Engineer: Which surface of the target, a MoaD/ThiS family protein from the TACK group, does this minibinder cover?

Target: MSRTETQQLGTEVIVRLIGVLASAAGNRELRLDTASIATVADLVRELLRTVNNPLFESYLVEAGTKDPRPNVIILLNEQDCNMFSGLNTRIEGTTVVTIIPVAHGG

Starting binder: NYKDFLRKIFGFFLKLVKKYHKKVIRLAKKNGKSKKMIKGLKKKFERLAAAVRYFKRQMLAMPESEEAEEQLPDFGNTMVRFMNKFVEVVKQ

Analyst: Its second and third helices cover hydrophobic strand and loop residues bordered by charged side chains. All structures and binding effects here are computed, not measured.

Engineer: Each step mutates the reference, the best binder so far. Do tyrosine 54 to tryptophan and phenylalanine 86 to histidine improve or worsen binding?

Analyst: They greatly worsen predicted binding. Binder Tyr54 lies against target Val20 and Pro101 through Ala103, while binder Phe86 has no steady partner. The variant cannot be placed confidently. Tryptophan may be too bulky, but neither mutation is isolated.

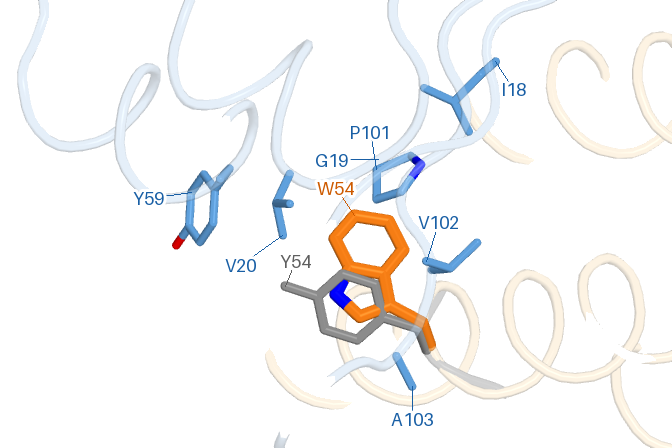
Tyrosine 54 (gray) to tryptophan (orange), overlaid on the reference pose near target Val20 and Val102 (blue). These views use one predicted model apiece and draw its polar contacts as dashes; the description keeps to bonds found in a majority of the models.

Engineer: What does lysine 44 to leucine do to complex formation?

Analyst: It is predicted to favour it strongly, and this becomes the reference. The lysine has no steady contact, whereas leucine reaches target Met83 from helix 2, probably burying hydrophobic surface.

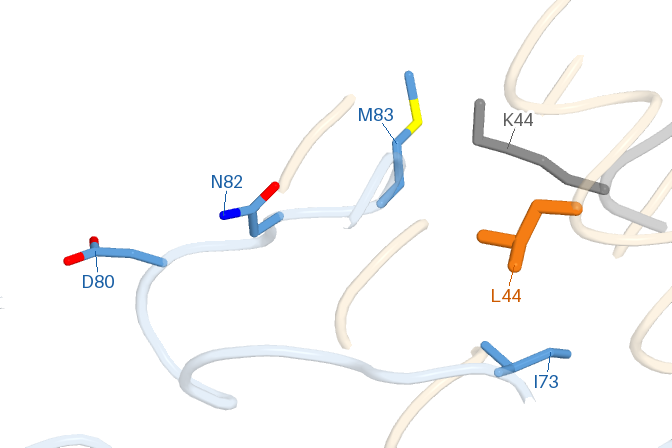
Lysine 44 to leucine, near target Ile73, Asp80 and Met83.

Engineer: Are tyrosine 54 to phenylalanine and phenylalanine 86 to glutamine worth keeping?

Analyst: Yes, predicted binding improves, and both carry forward. Binder Phe54 keeps the tyrosine's contacts, so the hydroxyl looks dispensable. Position 86 trades packing against target Cys81 and Met83 for a hydrogen bond to the target's Glu78 backbone. Either could supply the gain.

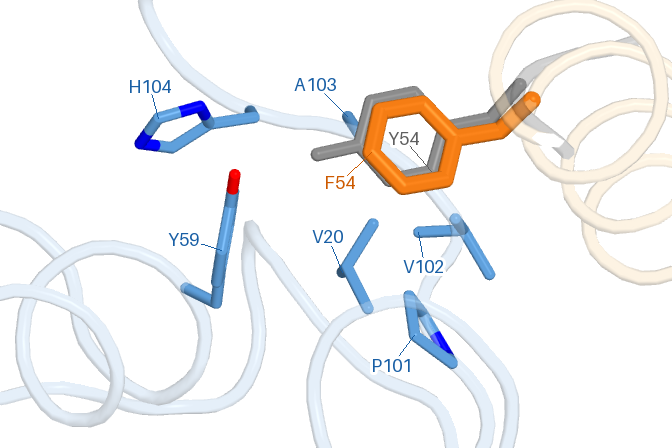
Tyrosine 54 to phenylalanine, near target Val20 and Pro101 through His104.

Engineer: Do phenylalanine 55 to glutamate and glutamine 58 to glutamate help or hurt?

Analyst: Neither; the prediction is neutral, so the reference stays. Position 55 mostly loses target Gly19, and position 58 still touches target Val20 but loses its backbone hydrogen bond there.

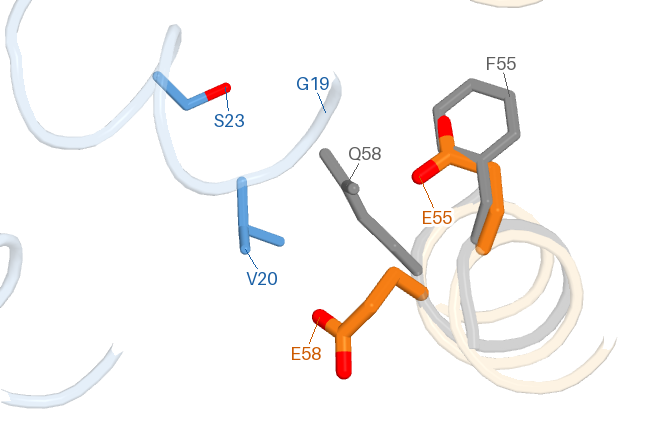
Phenylalanine 55 and glutamine 58 to glutamate, near target Gly19, Val20 and Ser23.

Engineer: How does proline 73 to glutamate affect complex formation?

Analyst: It is predicted to leave it about the same. Neither side chain at this helix 3 position steadily touches the target.

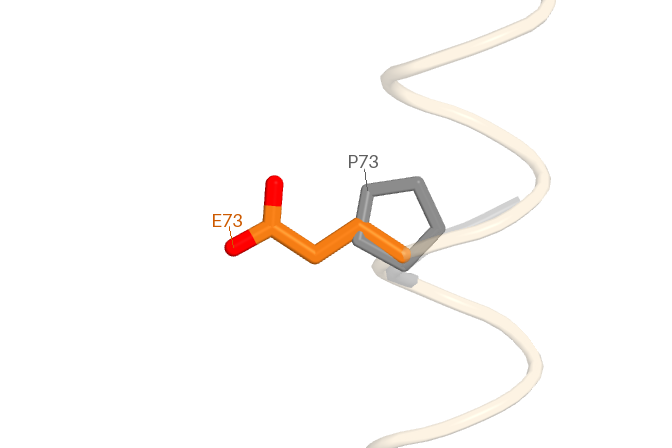
Proline 73 to glutamate, with no target residue close enough to draw.

Engineer: Would you keep glycine 40 to phenylalanine with alanine 51 to methionine?

Analyst: No, predicted binding declines sharply, with no reliable bound arrangement. Binder Gly40 only grazes target Met83, but binder Ala51 sits against target Val102, where methionine may not fit. Either enlargement could be responsible.

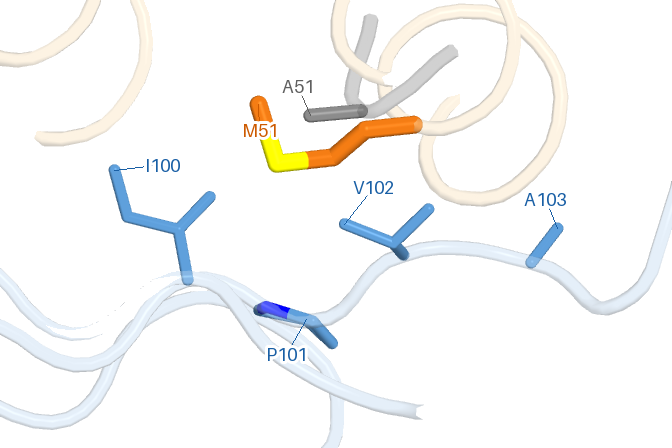
Alanine 51 to methionine, near target Ile100 through Ala103.

Engineer: Is binding better or worse with alanine 51 to phenylalanine and threonine 78 to histidine?

Analyst: Far worse in the prediction, and the binder's placement is again uncertain. The alanine meets target Val102, and the threonine meets target Ile18 and Ile100. Rings plausibly overcrowd this close fit.

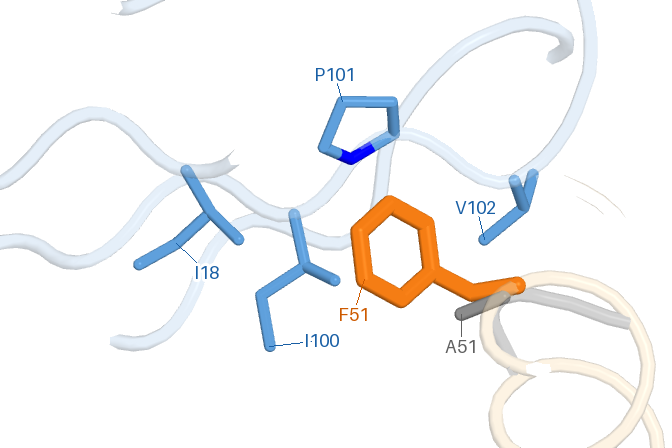
Alanine 51 to phenylalanine, overlaid on the reference pose near target Ile18, Ile100 and Val102.

Engineer: Predict the effect of lysine 85 to valine with valine 89 to threonine.

Analyst: Complex formation is predicted to be disfavoured. Binder Val85 keeps target Glu78 but loses target Gln79, to which binder Thr89 now hydrogen bonds. That bond may not repay the lost reach of lysine.

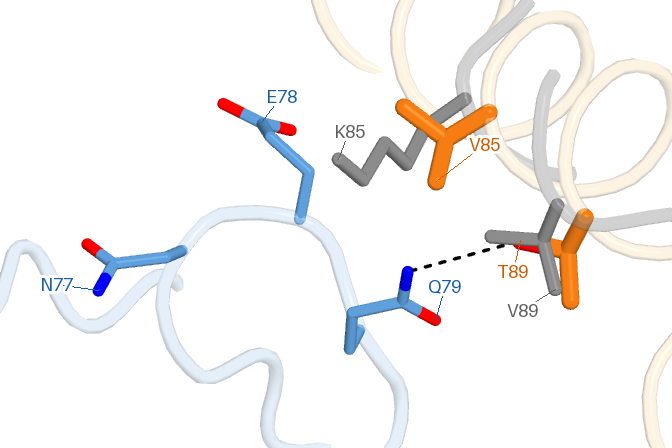
Lysine 85 to valine and valine 89 to threonine, near target Glu78 and Gln79.

Engineer: Is phenylalanine 54 to arginine worth adopting?

Analyst: No, expected binding falls steeply, and no convincing complex emerges. The ring rests against target Val20 and Pro101 through His104, a largely nonpolar patch that probably cannot compensate a buried charge.

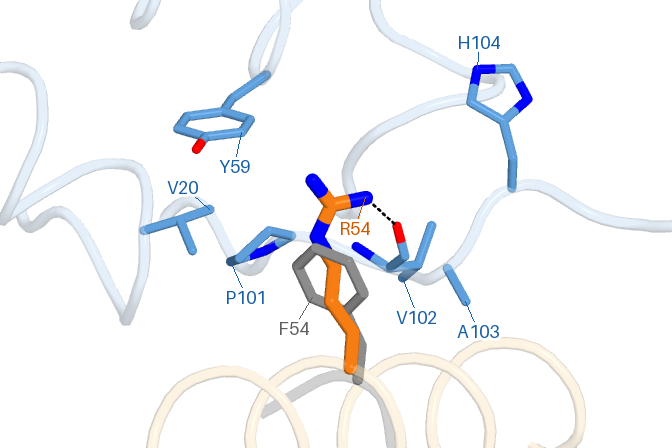
Phenylalanine 54 to arginine, near target Val20 and Pro101 through His104.

Engineer: Does threonine 78 to isoleucine improve or worsen binding?

Analyst: It greatly worsens modelled binding. Contacts move from target Ile18 and Ile100 to target Arg16 and Thr98, and hydrogen bonds from binder Glu67 and Gln71 to target Ser23 vanish. The extra bulk may displace helix 3.

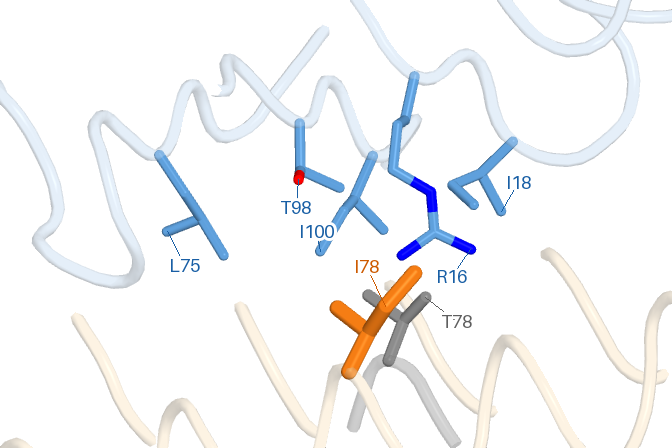
Threonine 78 to isoleucine, near target Arg16, Ile18, Thr98 and Ile100.

Engineer: What do you predict for lysine 8 to alanine with lysine 39 to arginine?

Analyst: Complex formation is expected to be essentially unaffected. Neither position steadily engages the target, before or after.

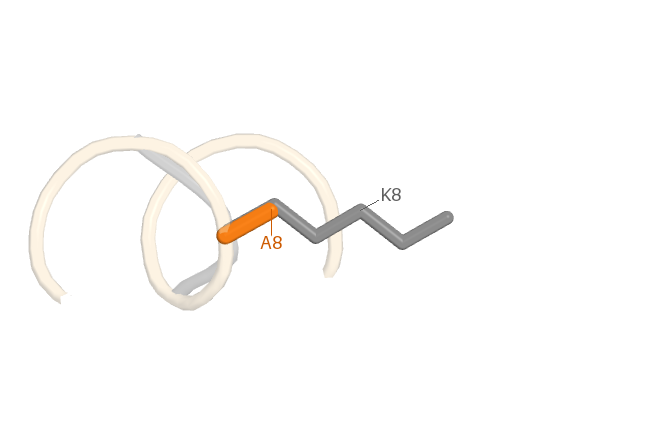
Lysine 8 to alanine, with no target residue close enough to draw.

Engineer: Would aspartate 74 to tryptophan and phenylalanine 82 to valine be worth keeping?

Analyst: Yes, predicted binding improves, making this the reference. Position 74 exchanges salt bridges with target Arg16 and Arg28 for packing against both and target Ile18, plus a hydrogen bond to the target's Leu17 backbone. Binder Val82 retains target Leu75 but loses target Glu78, while binder Leu44 and Leu48 gain target Ile73. The helices may seat better, though neither mutation alone earns the credit.

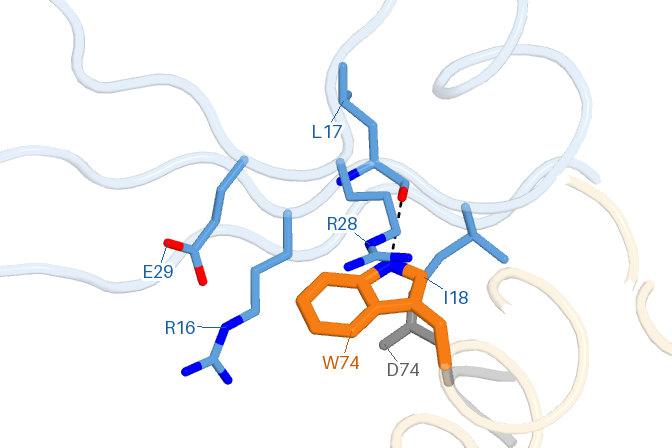
Aspartate 74 to tryptophan, near target Arg16, Leu17, Ile18 and Arg28.

Engineer: Do leucine 44 to arginine and arginine 47 to lysine help or hurt?

Analyst: They hurt predicted binding badly. Binder Arg44 gains a salt bridge to target Asp80 but leaves target Ile73. Binder Lys47 loses the hydrogen bonds to the backbone of target Arg69 and Val72, which arginine's branched tip probably spans better.

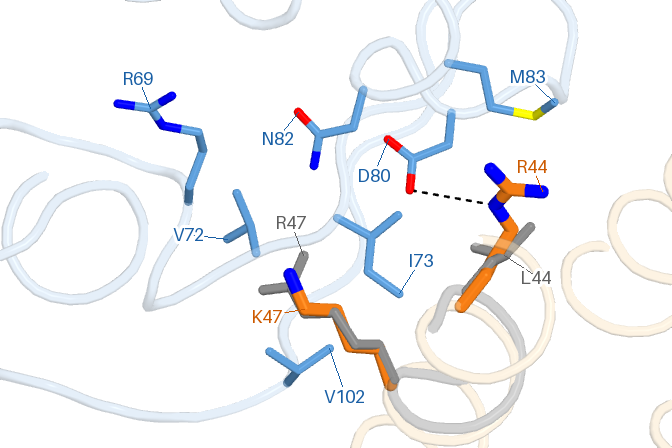
Leucine 44 to arginine and arginine 47 to lysine, near target Arg69, Val72, Ile73 and Asp80.

Engineer: How does the complex fare with alanine 50 to isoleucine and phenylalanine 55 to glycine?

Analyst: About the same, by prediction. Binder Ile50 gains packing against target Val102, while binder Gly55 loses target Gly19. These effects may cancel, or both be small.

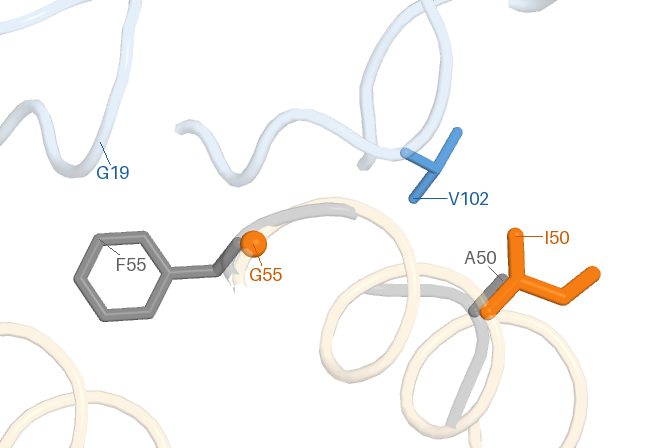
Alanine 50 to isoleucine and phenylalanine 55 to glycine, near target Gly19 and Val102.

Engineer: Are glycine 40 to leucine and glutamate 70 to aspartate worth adopting?

Analyst: Not especially; computed binding barely changes. Binder Leu40 reaches target Asn82 and Met83, while position 70 swaps its salt bridge with target Arg28 for a backbone hydrogen bond.

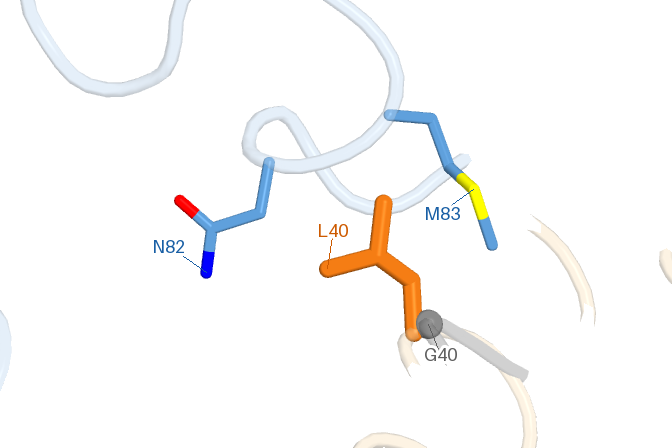
Glycine 40 to leucine, near target Asn82 and Met83.

Engineer: Does glutamate 70 to glutamine strengthen or weaken binding?

Analyst: Neither; it looks neutral in the prediction. A hydrogen bond replaces the salt bridge to target Arg28, suggesting the charge is unnecessary.

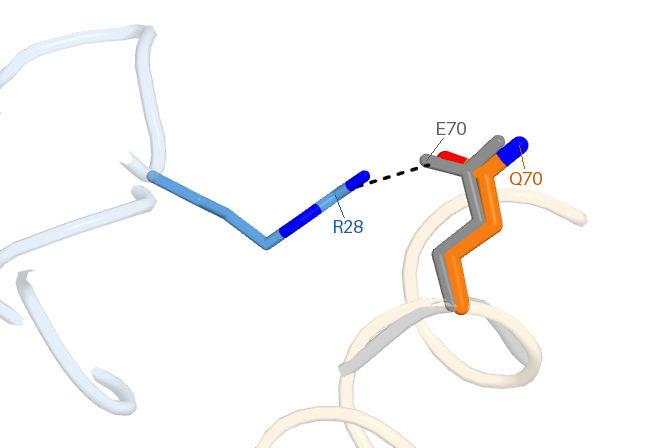
Glutamate 70 to glutamine, beside target Arg28.

Engineer: Predict the outcome of glutamate 70 to alanine with tryptophan 74 to aspartate.

Analyst: Complex formation is predicted to be little affected, so the reference stands. Binder Ala70 only skims target Arg28, and binder Asp74 loses the ring's packing and hydrogen bond. The contacts don't explain this tolerance, which cautions against crediting tryptophan for the earlier gain.

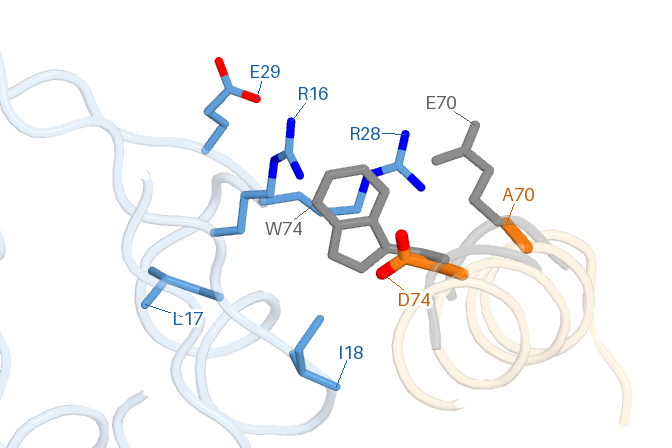
Glutamate 70 to alanine and tryptophan 74 to aspartate, near target Arg16, Ile18 and Arg28.

Engineer: Would you keep phenylalanine 75 to asparagine with lysine 85 to arginine?

Analyst: No, predicted binding declines. Binder Asn75 scarcely reaches target Ile18, and binder Arg85 keeps target Glu78 but loses target Gln79. Lost hydrophobic cover is a plausible cause, though either mutation may contribute.

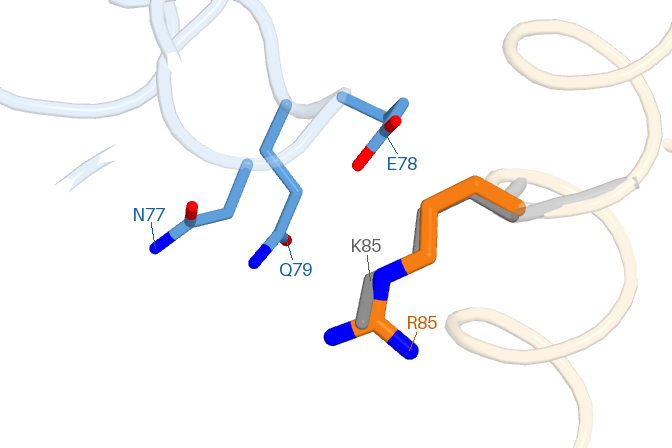
Lysine 85 to arginine, near target Glu78 and Gln79.

Engineer: Does methionine 37 to phenylalanine improve or worsen binding?

Analyst: Neither; modelled binding is similar. The ring settles against target Met83, which the binder's methionine only brushes, but that contact apparently adds little.

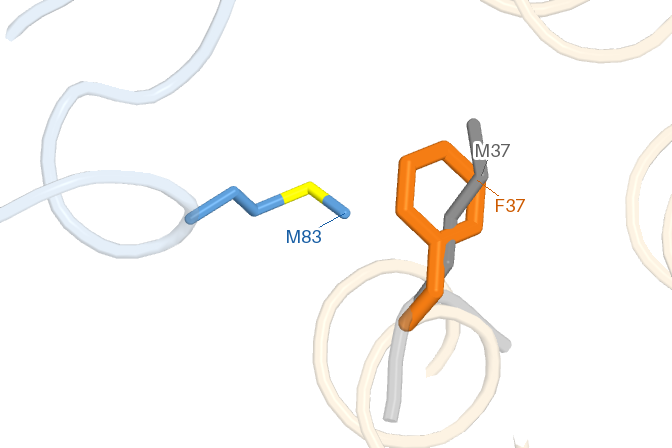
Methionine 37 to phenylalanine, beside target Met83.

Engineer: Which design ranks best overall?

Analyst: The one carrying lysine 44 to leucine, tyrosine 54 to phenylalanine, aspartate 74 to tryptophan, phenylalanine 82 to valine and phenylalanine 86 to glutamine. Its interface is confidently modelled, and its predicted binding is far better than the starting binder's.

Its sequence is: NYKDFLRKIFGFFLKLVKKYHKKVIRLAKKNGKSKKMIKGLKKLFERLAAAVRFFKRQMLAMPESEEAEEQLPWFGNTMVRVMNKQVEVVKQ

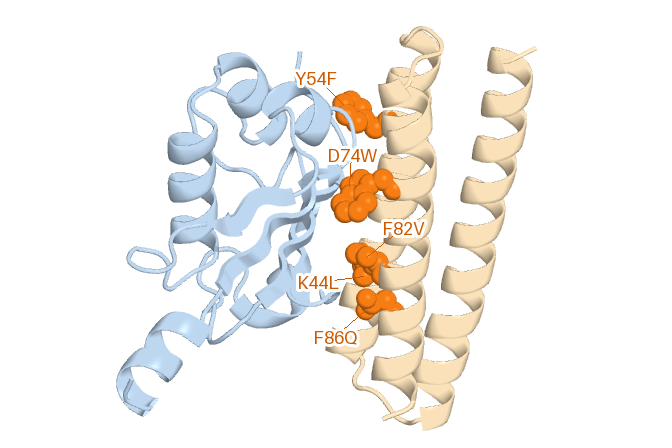
The final complex, with the target pale blue, the binder pale orange and the mutated side chains as orange spheres.

Engineer: So what does this target want from a binder?

Analyst: On helix 2, the predictions favour leucine at 44 near target Ile73, the clearest single gain, and phenylalanine at 54 against target Val20 and Pro101 through His104. Paired steps also suggest keeping arginine at 47 for backbone hydrogen bonds and a small residue at 51.

On helix 3, they favour threonine at 78 beside target Ile18. Less directly, they support phenylalanine at 75, lysine at 85, glutamine at 86, and valine at 82 paired with tryptophan at 74, although that tryptophan looks replaceable.

They argue against arginine at 54 and added bulk at 51, 54 or 78. Extra packing from 37, 40 or 50, and the charge at 70, bring no clear predicted benefit.